Mutating a nanobody against a Rhizoctonia solani DUF6593 protein

The target is a DUF6593 domain-containing protein from Rhizoctonia solani.

Target sequence: MSMGPSFLTVHERSNGDIGLVLPNQTTDMYVLRASAKPGPKGSRSTQDIVRCKDDTVLASIAWIDPKKDMIKIEKAAYMSEGECCGSWIRLVDAWKSASPTKGNCTEQFTGSDRRSYEWKLELRNLRKLYAPDRAEHIAVETQFTPKGHVLEMNPVDCVGVGEMLYVTLLVGLARRRHKRRHGLPGAVSRVVENVLFM

Starting nanobody, numbered sequentially and not by an antibody scheme: QVQLQESGGGLEQPGGSLRLSCATSGVLSDLARIGWYRQAPGKQRELVATFIKFIGTFYADFVEGRFTISRDNAKNTVYLQMNGLRPEDTAVYYCHALKPDAKEPGLLKYWGQGTQVTVSS

Here is the predicted structure of the unmutated complex.
């Protein structure tokens, strides 16, 4: 409370939108929604990640098939001019997994300040965000809390990662939802794998 | 480089008001964050109020609605309106800004020289 809001609520809506909302409010700060523009060749559908305050598109996802899905991250998602952006790249290439020997999946990405950040999956329903210069996490996404599905963070600690925090959160949520809907039963596969490797 | 110059400090009685100003040499919209810290003698510097680009304003709990941060983008100036002053508000107040580094990853930090606020006991 001393530094303003410490969490956002995550709302998956029936029209396919995913919104990030301040506590006690109904207006999205950021939203994943259907795009008005067509995606690259072969796209079945395209979604935008939008800063709702000024309706700026920060990134777009084009759903093609699991190996060909693409993302375009706009210059507006970054704080400074720099490396090339605004081009479609494979979604699997944009979020690089850590070594499989760790046992937990991590996703490394470039924050709005151009430093490298990572999400670590610690439990099935809990993801922690880490900055390169700190041992403690700076944000936590948790699906099952008394307040529901939440992102907890101190906004002051997250200034560097900036809006790429919300972009990568929404991309992760969209990927998990898309995997569920299109016959990618990871939970069933994991149960079978665990039995076989006892 | 961003230069920050505070003004508006002074001596006030309990319950009084002051308005602090921070003039910046750069464009406010280029900053990732700008706001106010304070430091009382023998204490650590602490955040009072800040703007975070695209997110909004944040206040420390001890502010308790008494202070309001605002900005004038045309003048590249940030203000702290301080009402209901208390003796414990006595401190040097610093303007602080974070700006993206154009050449390297990360944010550059800038501090002003500070302005003294004294509230008599």
């Amino acid at each position: 409370m001393s530094m303003g809001p410490s969490f956002l609520t995550v709302h998956e809506r029936s029209n396919g939108d995913i919104g990030l909302v301040l506590p006690n409010q109904t207006t999205d700060m950021y939203v994943l929604r259907a795009s008005a523009k067509p995606g690259p060749k072969g796209s079945r559908s395209t979604q935008d990640i939008v800063r709702c305050k000024d309706d700026t598109v920060l990134a777009s996802i084009a759903w093609i098939d699991p190996k060909k899905d693409m993302i375009k991250i706009e210059k507006a998602a970054y704080m400074s001019e720099g490396e090339c952006c605004g081009s479609w790249i494979r979604l699997v290439d944009a979020w690089k997994s850590a070594s499989p020997t760790k046992g937990n999946c991590t996703e490394q990405f470039t924050g709005s300040d151009r430093r490298s950040y990572e999400w670590k999956l610690e439990l099935r329903n809990l993801r922690k965000l880490y900055a390169p210069d700190r041992a403690e996490h700076i944000a936590v996404e948790t699906q099952f809390t008394p307040k529901g599905h939440v992102l907890e963070m101190n906004p002051v600690d997250c200034v560097g990662v900036g809006e790429m925090l919300y972009v990568t959160l929404l991309v992760g949520l969209a990927r998990r939802r898309h995997k569920r809907r299109h016959g990618l039963p990871g939970a069933v596969s994991r149960v079978v794998e665990n039995v076989l490797f006892m | 480089q961003v230069q920050l110059q505070e003004s508006g400090g002074g001596l006030e009685q309990p319950g009084g008001s002051l308005r602090l100003s921070c003039a910046t040499s750069g464009v406010l919209s280029d900053l990732a964050r700008i706001g106010w810290y304070r430091q009382a003698p023998g204490k650590q510097r602490e955040l009072v109020a800040t703007f975070i680009k695209f997110i909004g304003t944040f206040y420390a709990d001890f502010v308790e609605g008494r202070f309001t941060i605002s900005r004038d983008n045309a003048k590249n100036t940030v203000y702290l309106q301080m009402n209901g002053l208390r003796p414990e508000d006595t401190a040097v107040y610093y303007c602080h800004a974070l700006k993206p580094d154009a050449k390297e990853p990360g944010l550059l930090k800038y501090w002003g020289q500070g302005t003294q606020v004294t509230v008599s006991s």

All structures and mutation effects here come from computation, with no experimental measurement.

Step 1 applies F58Y+P105S+G106R to the starting nanobody, and predicted affinity falls sharply. In the parent sequence, binder F58 lies against target M3, G4, P5 and P155, P105 meets target R114 and R115, and G106 forms a backbone hydrogen bond with target D113. The variant cannot be placed reliably, and the loss cannot be traced to one mutation.

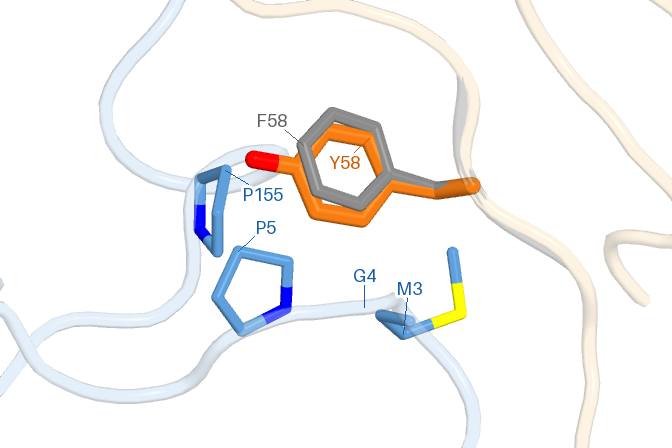
F58Y overlaid on the parent pose near target M3, G4, P5 and P155, with the old side chain gray, the new one orange and target residues blue. Only one of the repeated predictions is pictured each time, with dashes for its possible hydrogen bonds; the discussion ignores those that don't recur across predictions.

Step 2, A102E in CDR3, scores far below the parent sequence. The alanine only grazes target E81, and the variant has no dependable binding mode. Repulsion between the glutamates is possible, but so faint a contact explains little.

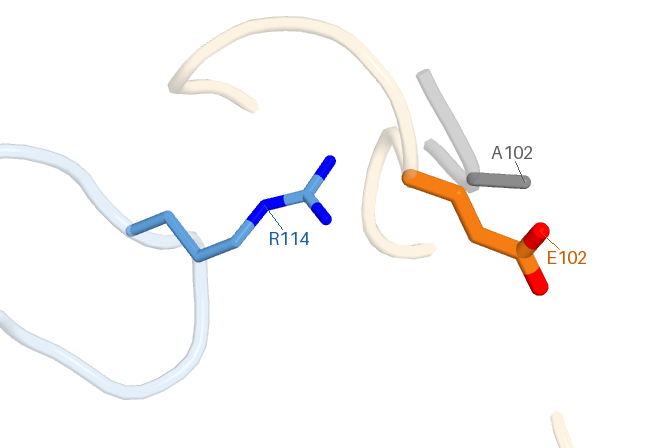
A102E beside target R114.

In step 3, G106S is predicted to impair binding severely. The glycine pairs backbone to backbone with target D113, whereas the serine variant yields no trustworthy complex. This part of CDR3 may need a conformation that only glycine adopts easily.

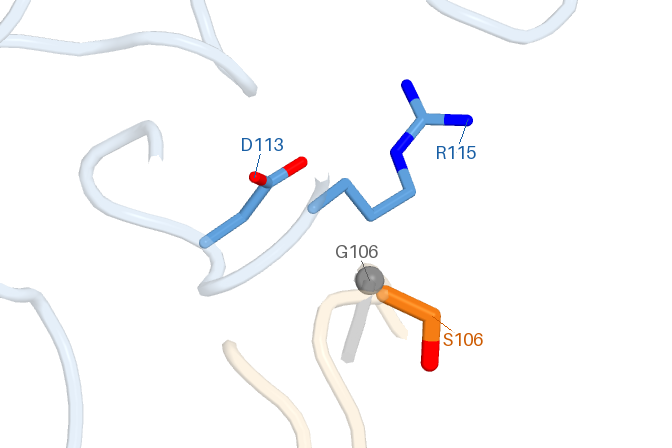
G106S overlaid on the parent pose, with target D113 and R115.

Step 4 makes F58L in CDR2, and predicted affinity rises. Leucine keeps the nonpolar contacts with target M3 and P155 and gives up G4 and P5, while binder I55 shifts from target Y166 to P155. A smaller hydrophobic side chain apparently suffices here. F58L enters the parent sequence.

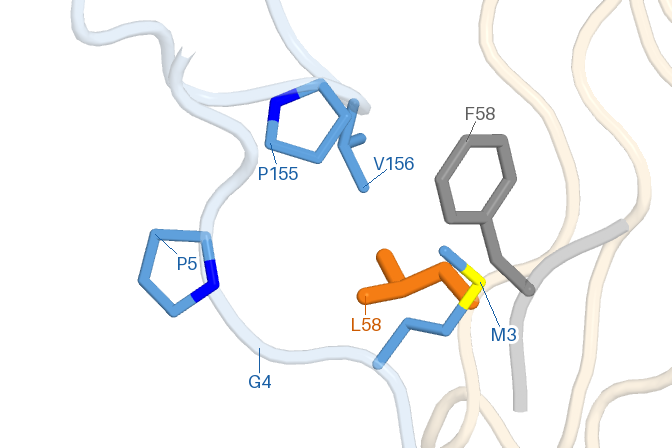
F58L among target M3, G4, P5, P155 and V156.

With P100L in step 5, the design scores below the parent sequence. The CDR3 proline touches target M79, and leucine reaches S80 and D113 as well. However, binder L98 and L107 both lose target V159, suggesting that the added bulk disturbs more useful hydrophobic packing nearby.

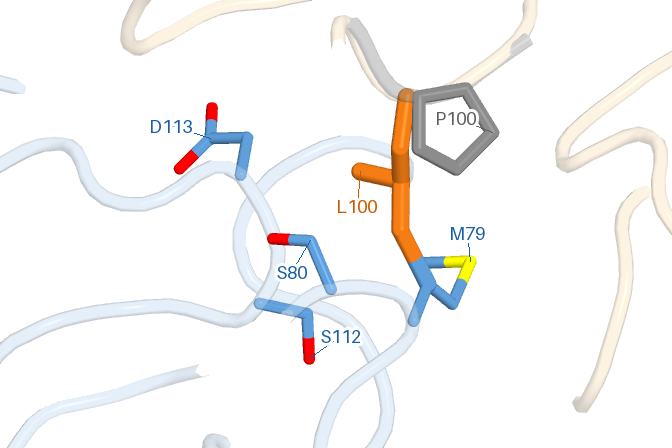
P100L with target M79, S80, S112 and D113.

Step 6 combines I52L+F54Y+I55D in CDR2, and predicted affinity falls steeply. Beforehand, binder I52 covers target P155, V156 and V159, F54 rests against target R51 and E163, and I55 meets target P155. The variant's placement is uncertain. A charge beside that nonpolar patch could be costly, though the three effects cannot be separated.

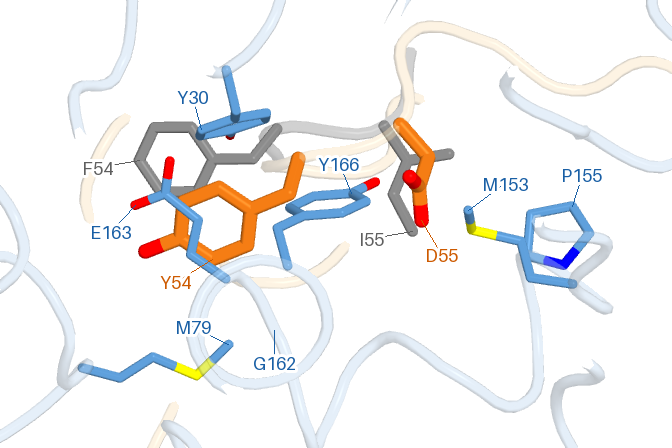
F54Y+I55D overlaid on the parent pose, near target M153, P155, E163 and Y166.

F54M, in step 7, scores far below the parent sequence. The ring that lies against target R51 and E163 becomes a flexible chain, and no convincing complex emerges. Both residues are hydrophobic, so the site probably depends on the flat, rigid shape of phenylalanine.

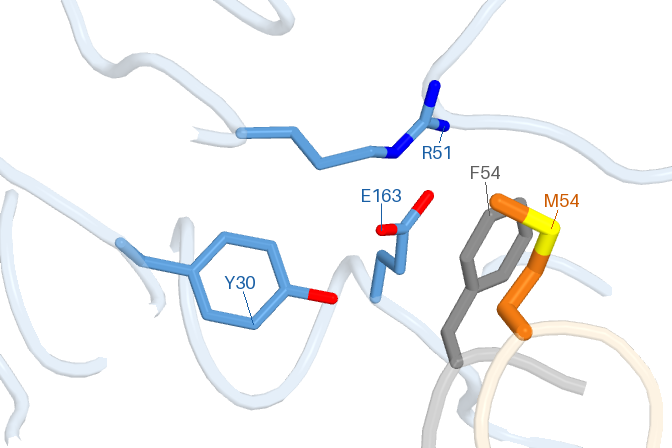
F54M with target Y30, R51 and E163.

Step 8 introduces R33M+L58F+P100L, which is predicted to improve binding. In CDR1, R33 touches only target V159, while M33 also reaches V156. The restored F58 adds target S6 to M3 and P155, and L100 adds target S112 and D113 to M79. Elsewhere, binder F54 takes over target M79 from binder A32, and the A102 backbone bonds to target R114. Binder I55 and P105 lose target P155 and R115, respectively.

Methionine plausibly suits the two valines better than a charged arginine, and earlier steps favor neither F58 nor L100 alone. Still, R33M is not isolated, so the gain belongs to the combination. All three mutations are carried forward.

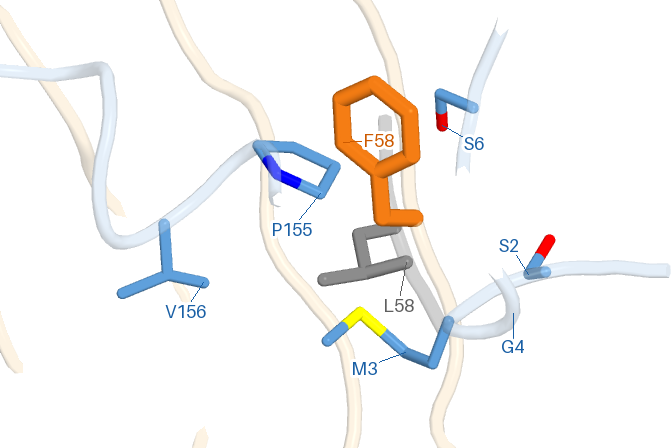
L58F near target M3, S6, P155 and V156.

In step 9, Y59I+L98Q+L107Y scores far below the new parent sequence. Binder position 59 loses its backbone hydrogen bond to target M3, and Q98 only brushes target V159, where leucine sits snugly. Y107 retains target D113, V159 and G160 and adds a hydrogen bond to the V159 backbone. Binder I55 regains target P155, but M33 loses target V156 and F58 loses target S6. Poorer packing around the valines may outweigh the new bond.

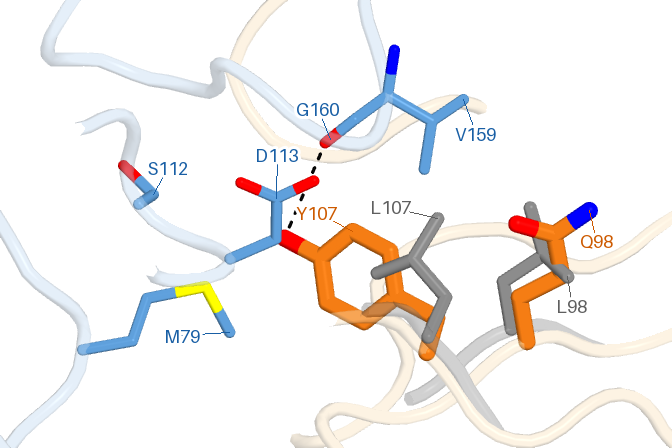
L98Q+L107Y with target M79, D113, V159 and G160.

Step 10 tests Y59Q, and predicted affinity is about unchanged. The backbone bond to target M3 disappears, as do the contacts of binder L47 and F58 with that residue, so this grip on the target's N-terminus seems dispensable. The parent sequence keeps Y59.

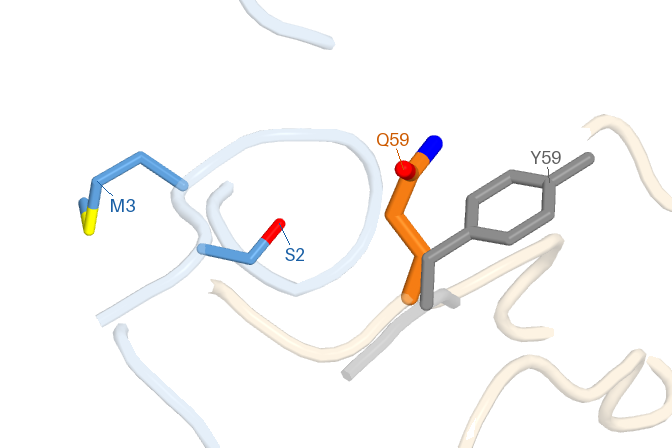
Y59Q beside target S2 and M3.

I55F, in step 11, scores about level with the parent sequence and is not kept. Isoleucine touches target C158, while phenylalanine spreads across M153, P155, C158, G162, L165 and Y166. The contacts do not explain why the wider footprint brings no benefit.

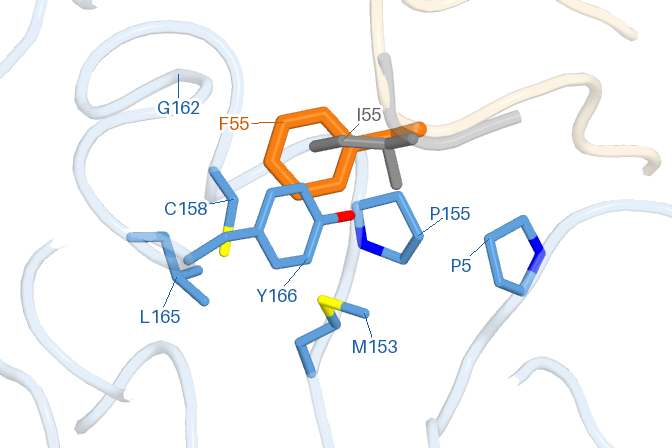
I55F among target M153, P155, C158, G162, L165 and Y166.

Step 12, F54D+T57L+P105Q, is predicted to impair binding greatly. Binder F54 lies against target R51, M79 and E163, with a backbone hydrogen bond to Y166, whereas D54 puts a negative charge close to E163. Binder position 57 makes no stable contact either way. Q105 keeps target R114, bonds to its backbone and adds R115, while F58 loses target S6. Trading the ring for charge repulsion is a plausible cause, although it is not tested alone.

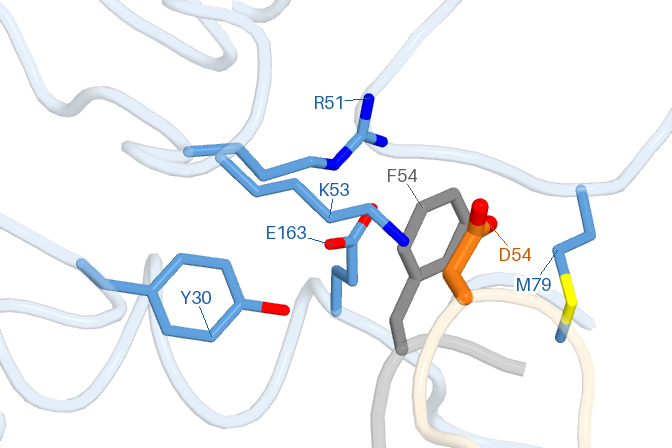
F54D with target Y30, R51, M79 and E163.

Step 13 makes L100A, and the design scores above the parent sequence. Alanine holds on to target M79 and releases S112 and D113. Binder A32 recovers target M79 and P105 recovers target R115, while F54 leaves target M79 and binder D101 loses a backbone bond to target R114. In keeping with step 5, a compact residue here seems to let the neighboring loops settle. A100 joins the parent sequence.

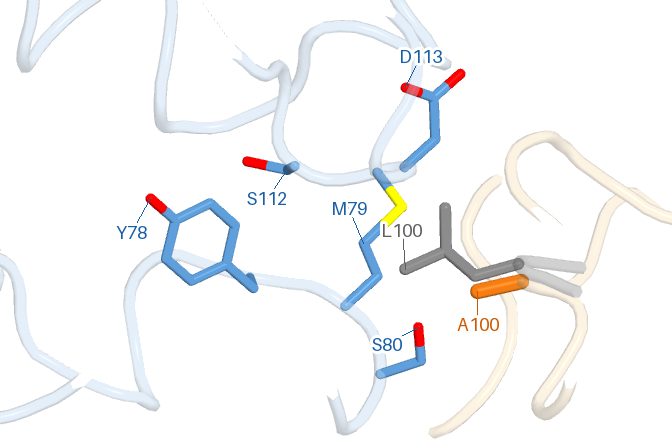
L100A near target M79, S80, S112 and D113.

With I55R+K103D+L107Y in step 14, predicted affinity falls a long way. In the parent sequence, binder I55 meets target C158, the K103 backbone bonds to target R114, and L107 sits against target D113, V159 and G160. The variant's modelled complex is too uncertain to interpret. L107Y also appears in the loss at step 9, but has companions both times.

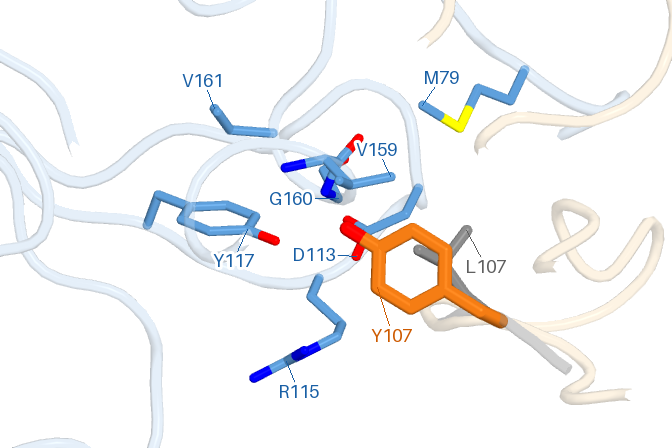
L107Y overlaid on the parent pose, near target D113, V159 and G160.

G106D, in step 15, scores far below the parent sequence. The backbone bond to target D113 survives, and aspartate adds a salt bridge with target R115, but its charge also sits close to D113. Binder P105 loses target R115, and I55 picks up target M153. Repulsion may contribute, yet neutral serine also fares badly, which points to a need for glycine itself.

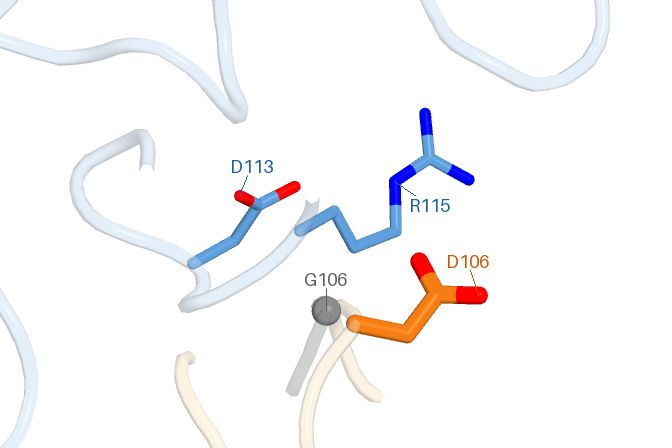
G106D with target D113 and R115.

Step 16 introduces Y59S, which makes little difference to predicted binding and is not retained. Tyrosine is now only in marginal contact with target M3, and serine has no lasting partner, consistent with a peripheral position.

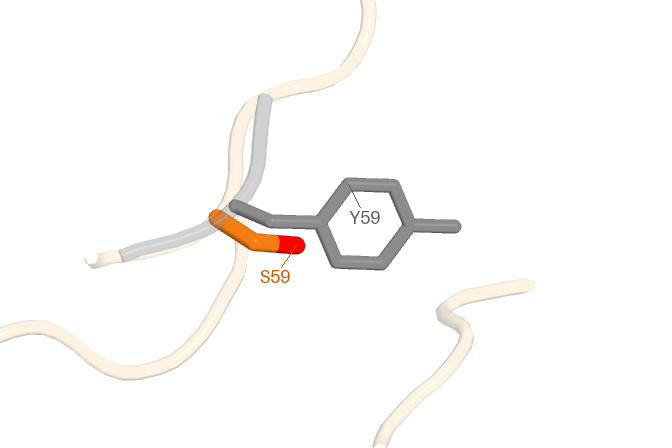
Y59S, with no target residue near enough to draw.

The best design comes from step 13 and scores far above the starting nanobody, with a confidently modelled interface. Because position 58 returns to phenylalanine, its net change is R33M+P100A.

Best sequence: QVQLQESGGGLEQPGGSLRLSCATSGVLSDLAMIGWYRQAPGKQRELVATFIKFIGTFYADFVEGRFTISRDNAKNTVYLQMNGLRPEDTAVYYCHALKADAKEPGLLKYWGQGTQVTVSS

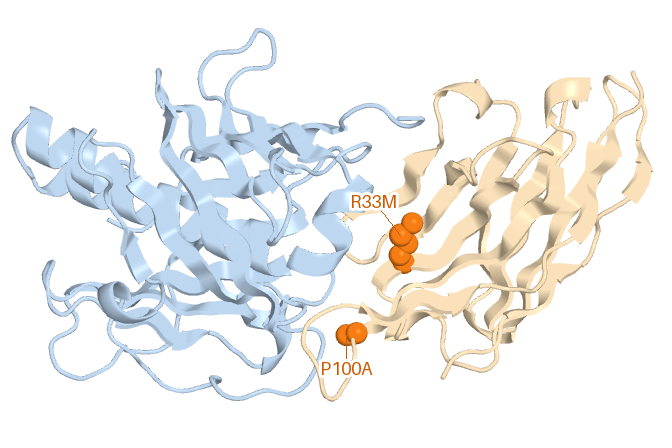
The whole final complex, with the target pale blue, the binder pale orange and the R33M+P100A side chains as orange spheres.

The predictions favor a binder that covers target P155, V156 and V159 with nonpolar side chains, here M33, I52, L98, L107 and phenylalanine or leucine at 58. They also favor phenylalanine at binder 54 against target R51 and E163, a small residue at binder 100 beside target M79, and glycine at binder 106 for backbone pairing with target D113. Nearby, binder P105 rests on target R114 and R115. Binder position 59 tolerates glutamine or serine, and 55 accepts a larger hydrophobic residue without gain.

The predictions disfavor replacing binder F54 or G106, adding bulk at 100, and placing acidic side chains near target E81, D113 or E163. Polar or charged residues at binder 55 and 98 also look risky, though that evidence comes only from combined mutations. An extra hydrogen bond or salt bridge is no assurance of better predicted binding, especially when existing packing is lost.